How do you get a grip on a protein surface that mixes greasy side chains with polar groups? Covering the hydrocarbon pays, but any polar group buried along with it gives up its water and needs a new partner. That is the problem posed by our target, the bacterial UPF0735 ACT domain-containing protein LSEI_1046, at a site made of a helix, a strand and a loop.

Here is the target: MKQFYIVDSSMLPEVVGKVIAARALLQNGEVKQVSEAVKQVGISRGTYYKYKDYVFLRDPEMASRKAVISLMLHHDRGILSEVLTTMSQVQASIVTINQNIPIHNWASVVMSFDISALQGTLDDLVTKLGDIRGVSDVHLVSVE

And here is the 63-residue minibinder we start from: SLTFNYGPMSKKEKKKLKKLEKKLKKKAKKDETLRWAYDFYLTLKEFFAGNNKMKFNFEPFLQ

The predicted pose of the binder on its target:
Amino acid sequence: MKQFYIVDSSMLPEVVGKVIAARALLQNGEVKQVSEAVKQVGISRGTYYKYKDYVFLRDPEMASRKAVISLMLHHDRGILSEVLTTMSQVQASIVTINQNIPIHNWASVVMSFDISALQGTLDDLVTKLGDIRGVSDVHLVSVE
Amino acid sequence: SLTFNYGPMSKKEKKKLKKLEKKLKKKAKKDETLRWAYDFYLTLKEFFAGNNKMKFNFEPFLQ
């Protein structure tokens, strides 16, 4: 069974950083082939495959806890601003907002946000959002 | 749908956003649905202006 530790990079062999750098080149599209990626960072292809599934760069955004809320907003310019302000007041940091085309003056909106610093509970936030005039059908979709 | 991501933008992404914003603004003058999408965009832009960390995906509406 795999178990992962969080370790400062200064305590790790240099090869770990090179494997991570090679992966980044492939993921960012700077190179298209493993052979070129490993050549650039100075490791063998065999070394890359040995480590690639066991060493990772911790991304602060990936380490954060996230929640997804869906809601309906009425066609009124001030309502979104009030939603955003309410979320900011409880330290819910918005990551994405997905808005659908309005139907009969209402738009479906799905928001993902970071809850690592959230003040209070998600249920409290859902209730607060539902109390906003022109906001309805507030649902907590997922928590990760 | 419109997708807004909060995060740093590259120089290329910033140029693309400026072009898409101009196109959306022009289309919003004649299409009420796009006008609402533009107003949503402006609201988000104003709310996050102090951070300069916004990514927007308008592709479903402009392609």
């Amino acid at each position: 069974m795999k178990q992962f530790y969080i370790v400062d990079s200064s305590m790790l062999p240099e090869v770990v950083g090179k494997v991570i750098a090679a992966r980044a080149l492939l993921q960012n599209g700077e190179v298209k082939q493993v052979s070129e990626a490993v050549k650039q960072v100075g490791i063998s292809r065999g070394t890359y495959y040995k480590y690639k599934d066991y060493v990772f760069l911790r991304d602060p955004e990936m380490a954060s806890r996230k929640a997804v809320i869906s809601l309906m907003l009425h066609h009124d310019r001030g309502i979104l601003s009030e939603v955003l302000t309410t979320m900011s007041q409880v330290q819910a940091s918005i990551v994405t907002i997905n808005q659908n085309i309005p139907i009969h003056n209402w738009a479906s909106v799905v928001m993902s946000f970071d809850i690592s610093a959230l003040q209070g509970t998600l249920d409290d936030l859902v209730t607060k959002l539902g109390d906003i005039r022109g906001v309805s059908d507030v649902h907590l979709v997922s928590v990760e | 749908s419109l997708t807004f991501n909060y995060g740093p933008m590259s120089k290329k992404e910033k140029k693309k956003l400026k072009k898409l914003e101009k196109k959306l603004k022009k289309k919003a003058k004649k299409d009420e649905t796009l006008r609402w999408a533009y107003d949503f965009y402006l609201t988000l832009k104003e709310f996050f202006a102090g951070n300069n960390k916004m990514k927007f995906n308008f592709e479903p509406f402009l392609q």

The structures and the binding outcomes you will hear about are all computer predictions, with no measurement behind them. Each variant is built on the best design so far, which I call the parent, and compared with it. Every swap is in the binder. At the outset, the model cannot place the binder on the target with confidence.

We begin with p.Leu2Glu + p.Asp39Tyr + p.Phe48Met, and predicted binding comes out weaker than for the parent. The swaps put a charge into the binder's first strand and alter its second helix. Neither design has a reliable pose, so there are no contacts to explain the loss.

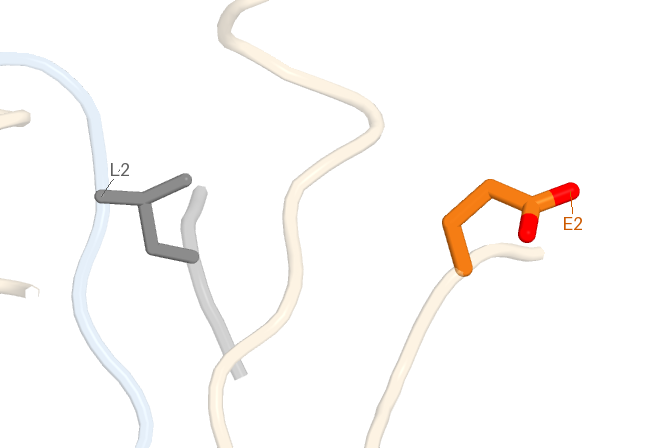
The p.Leu2Glu site, with the old binder overlaid on the new pose, the old side chain gray and the new one orange; target residues, blue in these close-ups, are too distant to appear. Each close-up shows one of several predicted models, with close polar atoms joined by dashes; the text goes by what most predictions agree on, which may be fewer bonds.

The interaction made by the p.Thr43Val variant keeps about the parent's predicted strength. Trading a hydroxyl for a methyl in the second helix does bring a definite pose, with Val43 against the target's Arg77, Leu80 and Ser81. With no clear gain, though, we keep threonine.

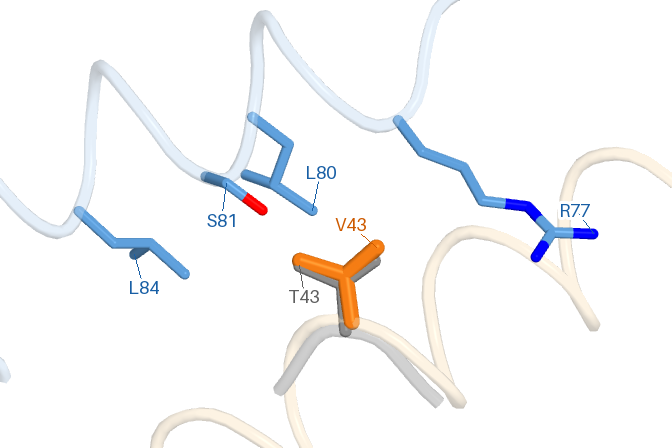
The p.Thr43Val swap beside target Arg77, Leu80, Ser81 and Leu84.

The sequence containing p.Ser1Asn + p.Phe40Val + p.Phe47Ile is predicted to bind more loosely. Two aromatic rings in the second helix give way to smaller, branched side chains. That may remove useful hydrophobic surface, but without a trustworthy pose it remains a guess.

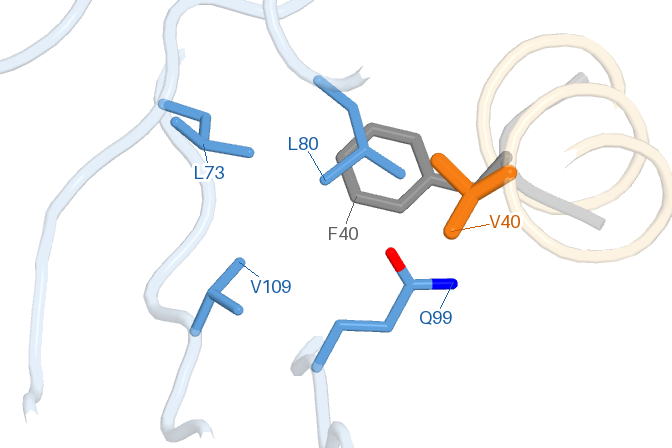
The p.Phe40Val swap with target Leu73, Leu80, Gln99 and Val109.

With p.Trp36Phe + p.Phe40Leu + p.Phe47His, computed binding comes out weaker than for the parent. All three swaps shrink aromatic residues along that same helix. The placement is still uncertain, and we cannot tell which swap matters.

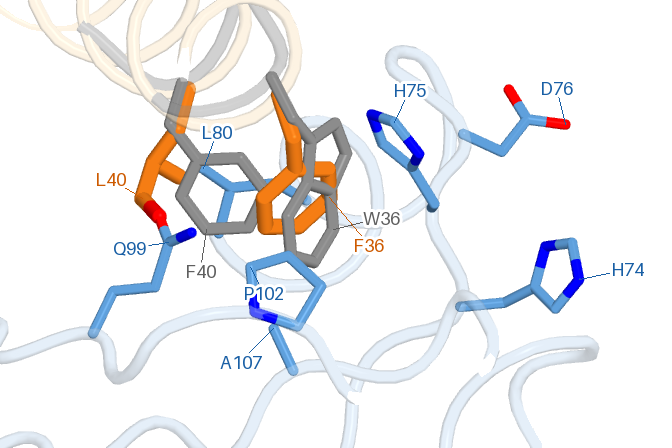
The p.Trp36Phe and p.Phe40Leu swaps among target residues including His75, Leu80, Gln99 and Pro102.

The p.Leu2Val variant gains predicted strength over the parent. The binder now settles into a pose, and the backbone of Val2 hydrogen-bonds to the backbone of target Gln99, strand against strand. Any ordinary residue has those backbone groups, so why valine? Plausibly because its branching close to the backbone favors an extended strand. This becomes our parent.

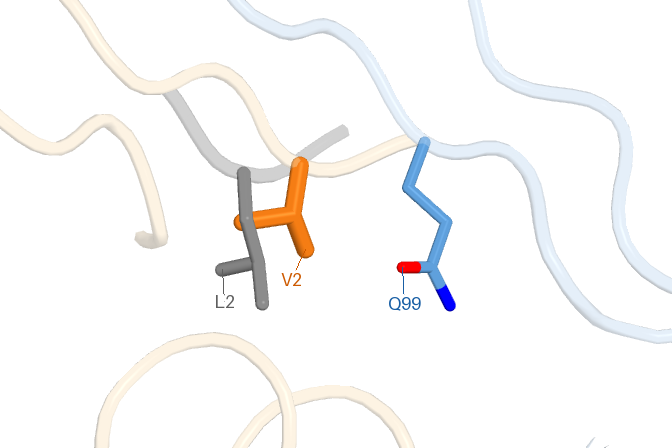
The p.Leu2Val swap next to target Gln99.

The sequence containing p.Thr33Asn + p.Trp36Met + p.Phe47His is expected to bind more loosely. In the parent, Thr33 has no lasting contact, Trp36 lies across the target's His75 and the stretch from Gln99 to Pro102, and Phe47 rests on target Leu84 and Thr85. The variant loses its defined pose, perhaps because both ends of the helix's contact face change at once.

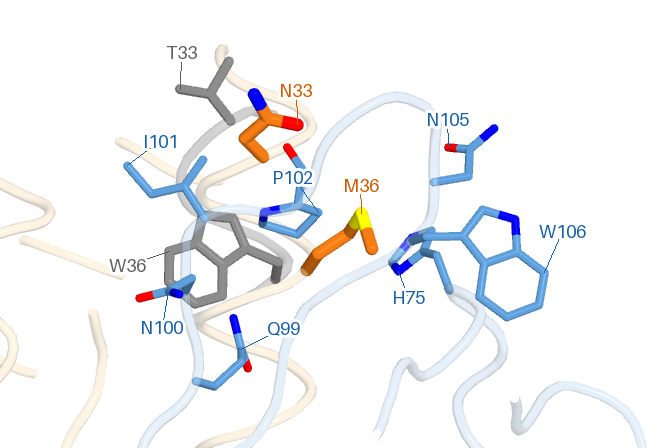
The p.Trp36Met and p.Thr33Asn swaps near target His75, Gln99, Asn100, Ile101 and Pro102.

With p.Ser1Ala + p.Leu44His + p.Phe47Leu, predicted binding comes out far weaker. The parent's Ser1 hydrogen-bonds to target Asn98 and touches Asn100, while its Leu44 and Phe47 both cover target Leu84. The swaps remove a hydroxyl, put a polar ring where leucine met leucine, and shrink the neighboring phenylalanine. Any of these could contribute, and no dependable pose survives.

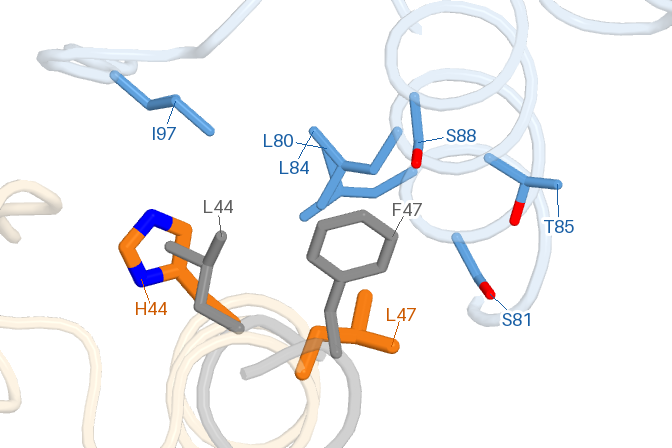
The p.Phe47Leu and p.Leu44His swaps facing target Leu80, Leu84, Thr85, Ser88 and Ile97.

The p.Val2Leu + p.Trp36Met + p.Phe47His variant loses predicted strength against the parent. Here we have a pose to read. Leu2 keeps the backbone bond to target Gln99, and His47 stays on Leu84 while trading the Thr85 contact for a hydrogen bond to Ser88. Met36, however, reaches only His75 and Pro102. The binder's Phe61 picks up target Ile101, but its Ser1 slips off Asn100. Thinner coverage of the target's loop may outweigh the new bond.

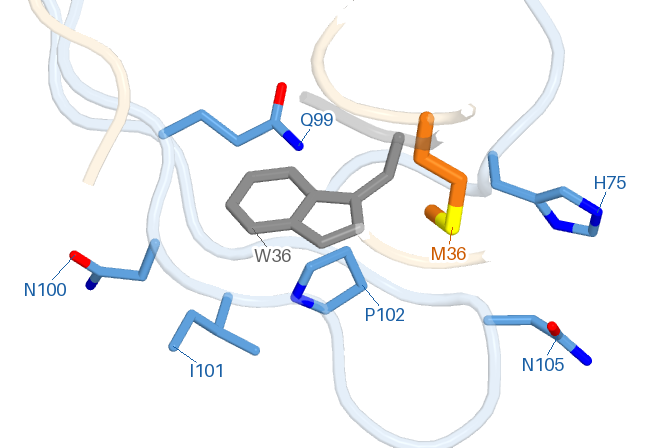
The p.Trp36Met swap with target His75, Gln99, Asn100, Ile101 and Pro102.

The sequence containing p.Val2Phe + p.Trp36Ala + p.Thr43Ile is modelled as binding far more loosely, and its placement becomes uncertain. A bulky ring enters the pairing strand, and a larger side chain replaces the threonine that sits on target Leu80 and Ser81. Alanine leaves almost nothing of Trp36 to cover the loop, which is a likely cost, though we cannot separate it from the others.

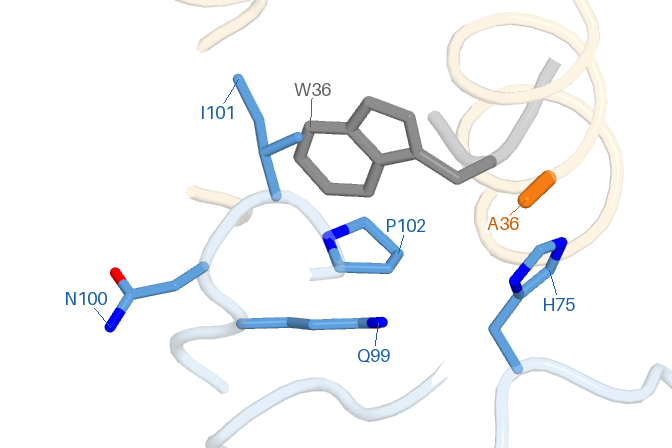
The p.Trp36Ala swap opposite target His75 and Gln99 through Pro102.

With p.Thr33Asn + p.Leu44Ile + p.Phe47His, predicted binding comes out stronger than for the parent. Asn33 now grazes target Ile101. Where Leu44 leaned on target Leu84, Ile44 lightly brushes Leu80, Leu84 and Ile97. His47 again keeps Leu84 and bonds to Ser88, which makes chemical sense: its ring can cover a hydrophobic neighbor and also offer a nitrogen to a hydroxyl. Notice that histidine here has also appeared in losing variants, so its company seems to matter. All three swaps go forward.

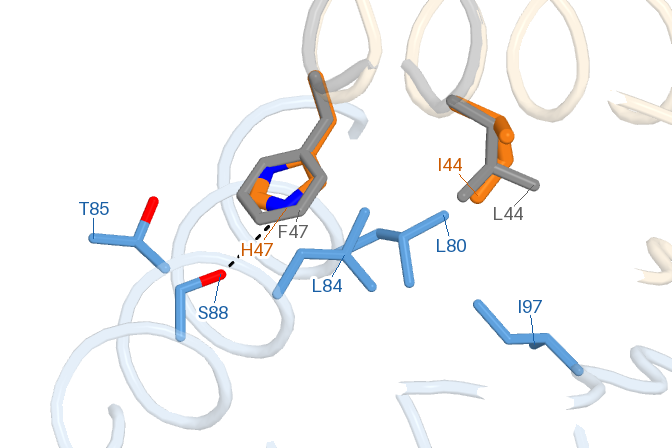
The p.Phe47His and p.Leu44Ile swaps against target Leu80, Leu84, Thr85, Ser88 and Ile97.

The interaction made by p.Leu20Gln + p.Leu34Ala + p.Trp36Met gains predicted strength over the parent. Positions 20 and 34, one in each binder helix, have no regular target contact before or after. Met36 gives up Asn100 but holds the tryptophan's other partners, His75, Gln99, Ile101 and Pro102. Elsewhere, Val2 nestles against target Gln99, Ile44 firms up on Ile97, and Thr3 exchanges its hydrogen bond to Asn98 for packing. Flexible methionine apparently fits in this setting, though the credit belongs to the set, which becomes the parent.

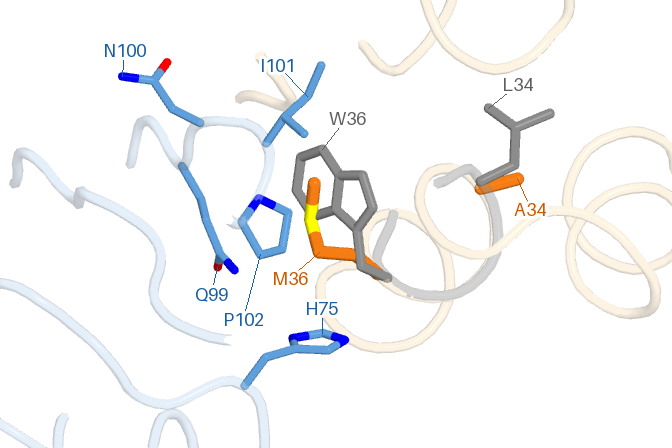
The p.Trp36Met and p.Leu34Ala swaps, shown with target His75 and Gln99 through Pro102.

The sequence containing p.Asn52Asp is predicted to bind more tightly. This binder loop position makes no sustained contact with the target as either amide or acid. What changes is that the binder's Phe48 now lies against target Ile94. The new charge might influence how the end of the helix sits, but the contacts do not establish a mechanism. We carry Asp52 forward.

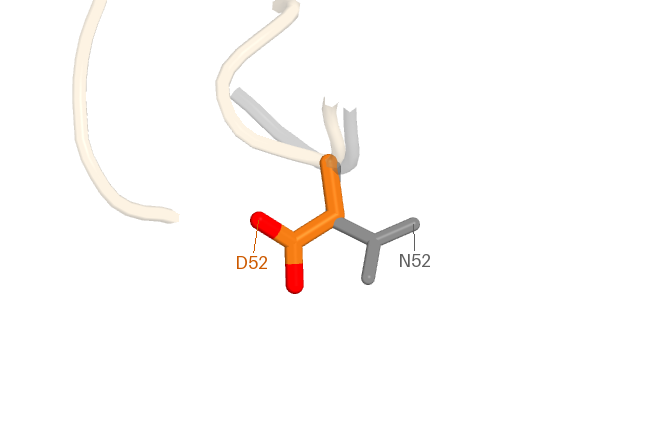
The p.Asn52Asp swap, with no target residue near enough to draw.

With p.Ala49Gly, computed binding comes out about equal to the parent's. Neither residue engages the target from this loop position. The contact between binder Phe48 and target Ile94 disappears at no evident cost, which cautions us against crediting it with the previous gain. Alanine stays.

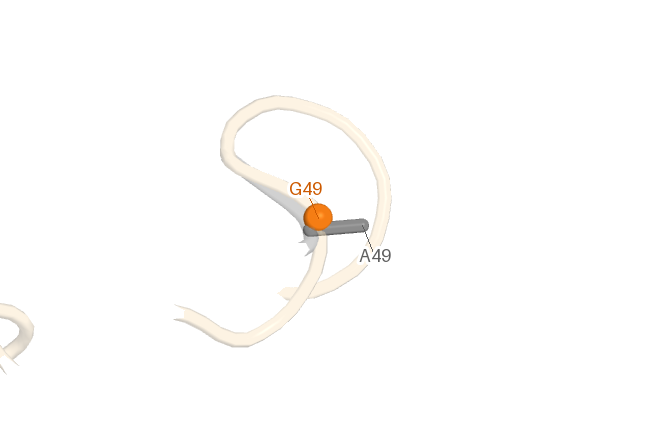
The p.Ala49Gly swap, with no target residue in range.

The p.Tyr41Met + p.Met54Gln + p.Pro60Glu variant loses a great deal of predicted strength. None of the three original residues has a stable target contact. Gln54, in the binder's second strand, makes a new hydrogen bond to the backbone of target Ile94, but the pose shifts, with Phe4 leaving Ile94 and Met36 leaving Gln99. The replaced residues may have been supporting the binder's own shape.

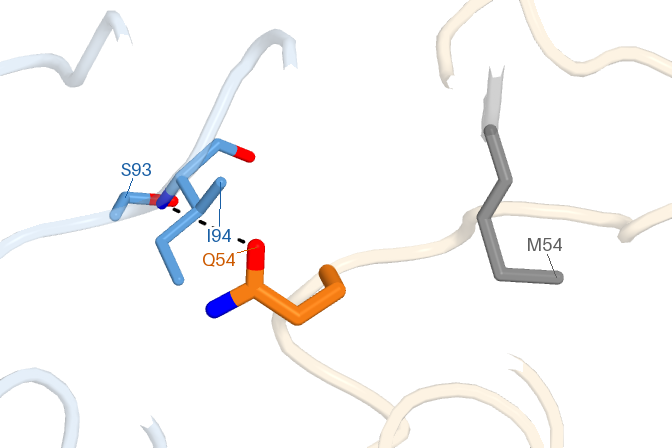
The p.Met54Gln swap near target Ser93 and Ile94, with the old binder overlaid on the new pose.

The sequence containing p.Lys14Arg + p.Tyr41Met + p.Asn51Ser is expected to bind with about unchanged tightness, so the parent stands. These positions stay out of the interface before and after. Since Met41 is tolerated here, suspicion for the previous loss moves toward the swaps at 54 and 60.

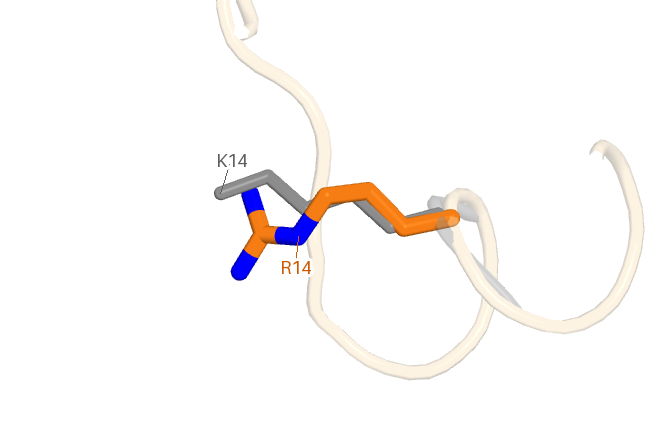
The p.Lys14Arg swap, with no target residue close enough to show.

With p.Leu17Gln, predicted binding comes out about level with the parent's. Neither side chain holds on to the target from this spot in the first helix, which may be why added polarity makes little difference. We keep leucine.

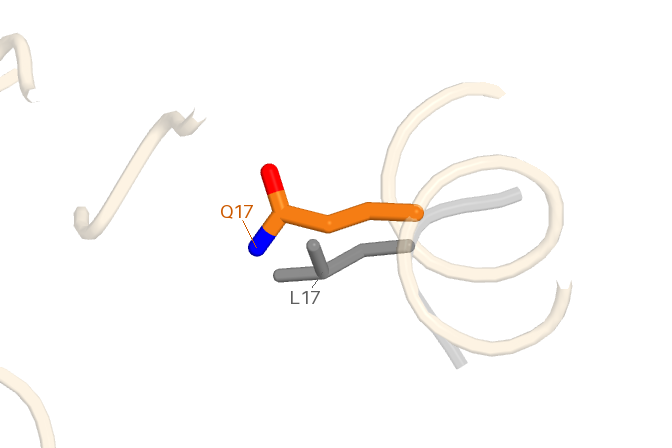
The p.Leu17Gln swap, too far from the target for any of its residues to appear.

The interaction made by p.Ser1Phe + p.Asn5Asp + p.Tyr6Lys loses much of its predicted strength. Phe1 lacks the serine's hydrogen bond to target Asn98, and Asp5 only skims Thr96, where Asn5 packed. Lys6 loses both the tyrosine's packing on target Val95 and its backbone bond there. Even Val2 and Met36 lose packing on Gln99, and Met36 on Ile101, suggesting that a disturbed strand loosens the wider interface.

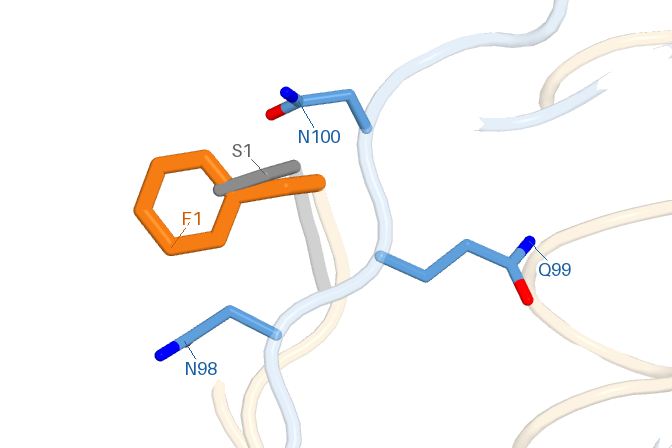
The p.Ser1Phe swap beside target Asn98, Gln99 and Asn100.

The sequence containing p.Phe4Leu + p.Tyr6Gln + p.Asn33Ser is predicted to bind far more loosely, with no convincing pose. In the parent, Phe4 covers target Ile94 and Ile97 and pairs with the Ile97 backbone, Tyr6 covers and pairs with Val95, and Asn33 rests on Ile101. Taking both rings off the strand probably costs the hydrophobic packing that supports those backbone bonds.

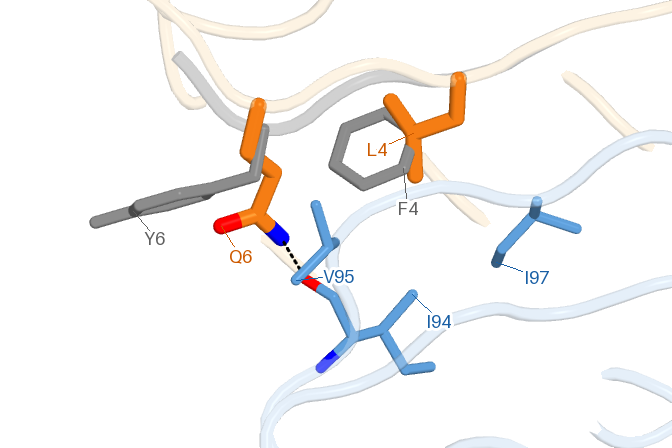
The p.Phe4Leu and p.Tyr6Gln swaps along target Ile94, Val95 and Ile97.

With p.Tyr6Arg + p.Met36Ile + p.His47Gln, modelled binding comes out far weaker than for the parent. Arg6 preserves the backbone bond to target Val95 but not the packing. Ile36 retains Pro102 while losing Gln99 and Ile101, and Gln47 stays on Leu84 without the bond to Ser88. Each swap keeps only part of its predecessor's job, and the losses may add up.

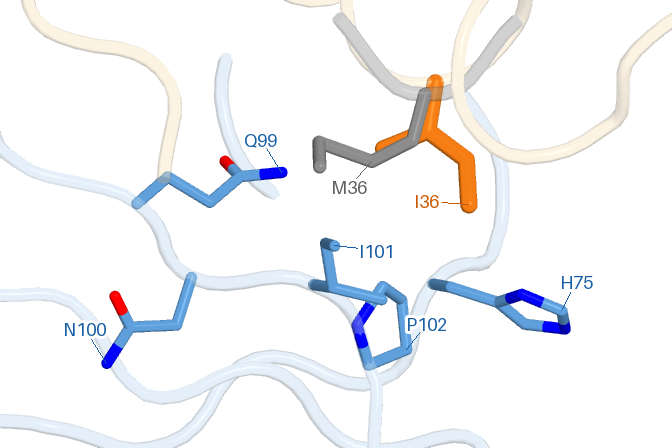
The p.Met36Ile swap with target His75 and Gln99 through Pro102.

The best design, then, is the parent we reached with p.Asn52Asp. It carries p.Leu2Val + p.Leu20Gln + p.Thr33Asn + p.Leu34Ala + p.Trp36Met + p.Leu44Ile + p.Phe47His + p.Asn52Asp, has a confidently modelled interface, and is predicted to bind far better than the start.

Here is its sequence: SVTFNYGPMSKKEKKKLKKQEKKLKKKAKKDENARMAYDFYLTIKEHFAGNDKMKFNFEPFLQ

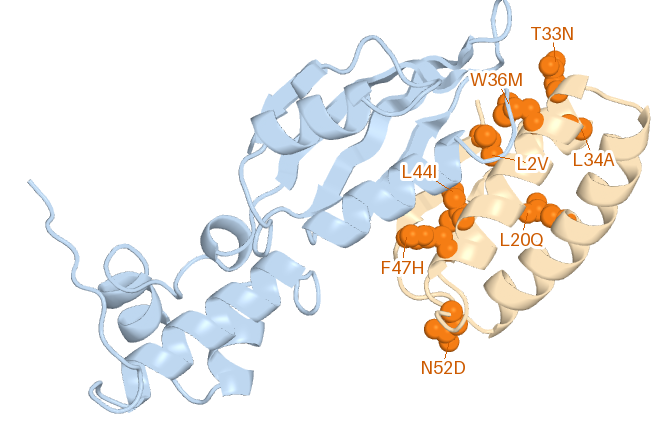
The final complex, with the target pale blue, the binder pale orange and side chains that differ from the start as orange spheres.

So what does this target want? The predictions favor a binder strand that pairs with the backbone of target Val95, Ile97 and Gln99. On that strand they favor valine at position 2 and aromatic rings at 4 and 6 to cover target Ile94, Ile97 and Val95. Small polar residues complete it, with Ser1 and Thr3 at Asn98 and Asn5 at Thr96.

Beside the strand, they favor a helix with a mostly hydrophobic face: Phe40 on target Leu80, Ile97 and Gln99, Ile44 on Ile97, Phe48 on Ile94, and a compact threonine or valine at 43 against Leu80 and Ser81. At 47, histidine can serve both Leu84 and Ser88. The target's loop takes a side chain with reach at 36, methionine or tryptophan depending on context, while Asn33 and Phe61 meet Ile101. Away from the interface, aspartate is favored at 52.

The predictions discourage charged or polar replacements for the strand's rings, short side chains at 36, a polar ring at 44, and a new hydrogen bond bought by shifting the pose. Most of that evidence comes from swaps made in groups, so treat each preference as something to test in its own setting.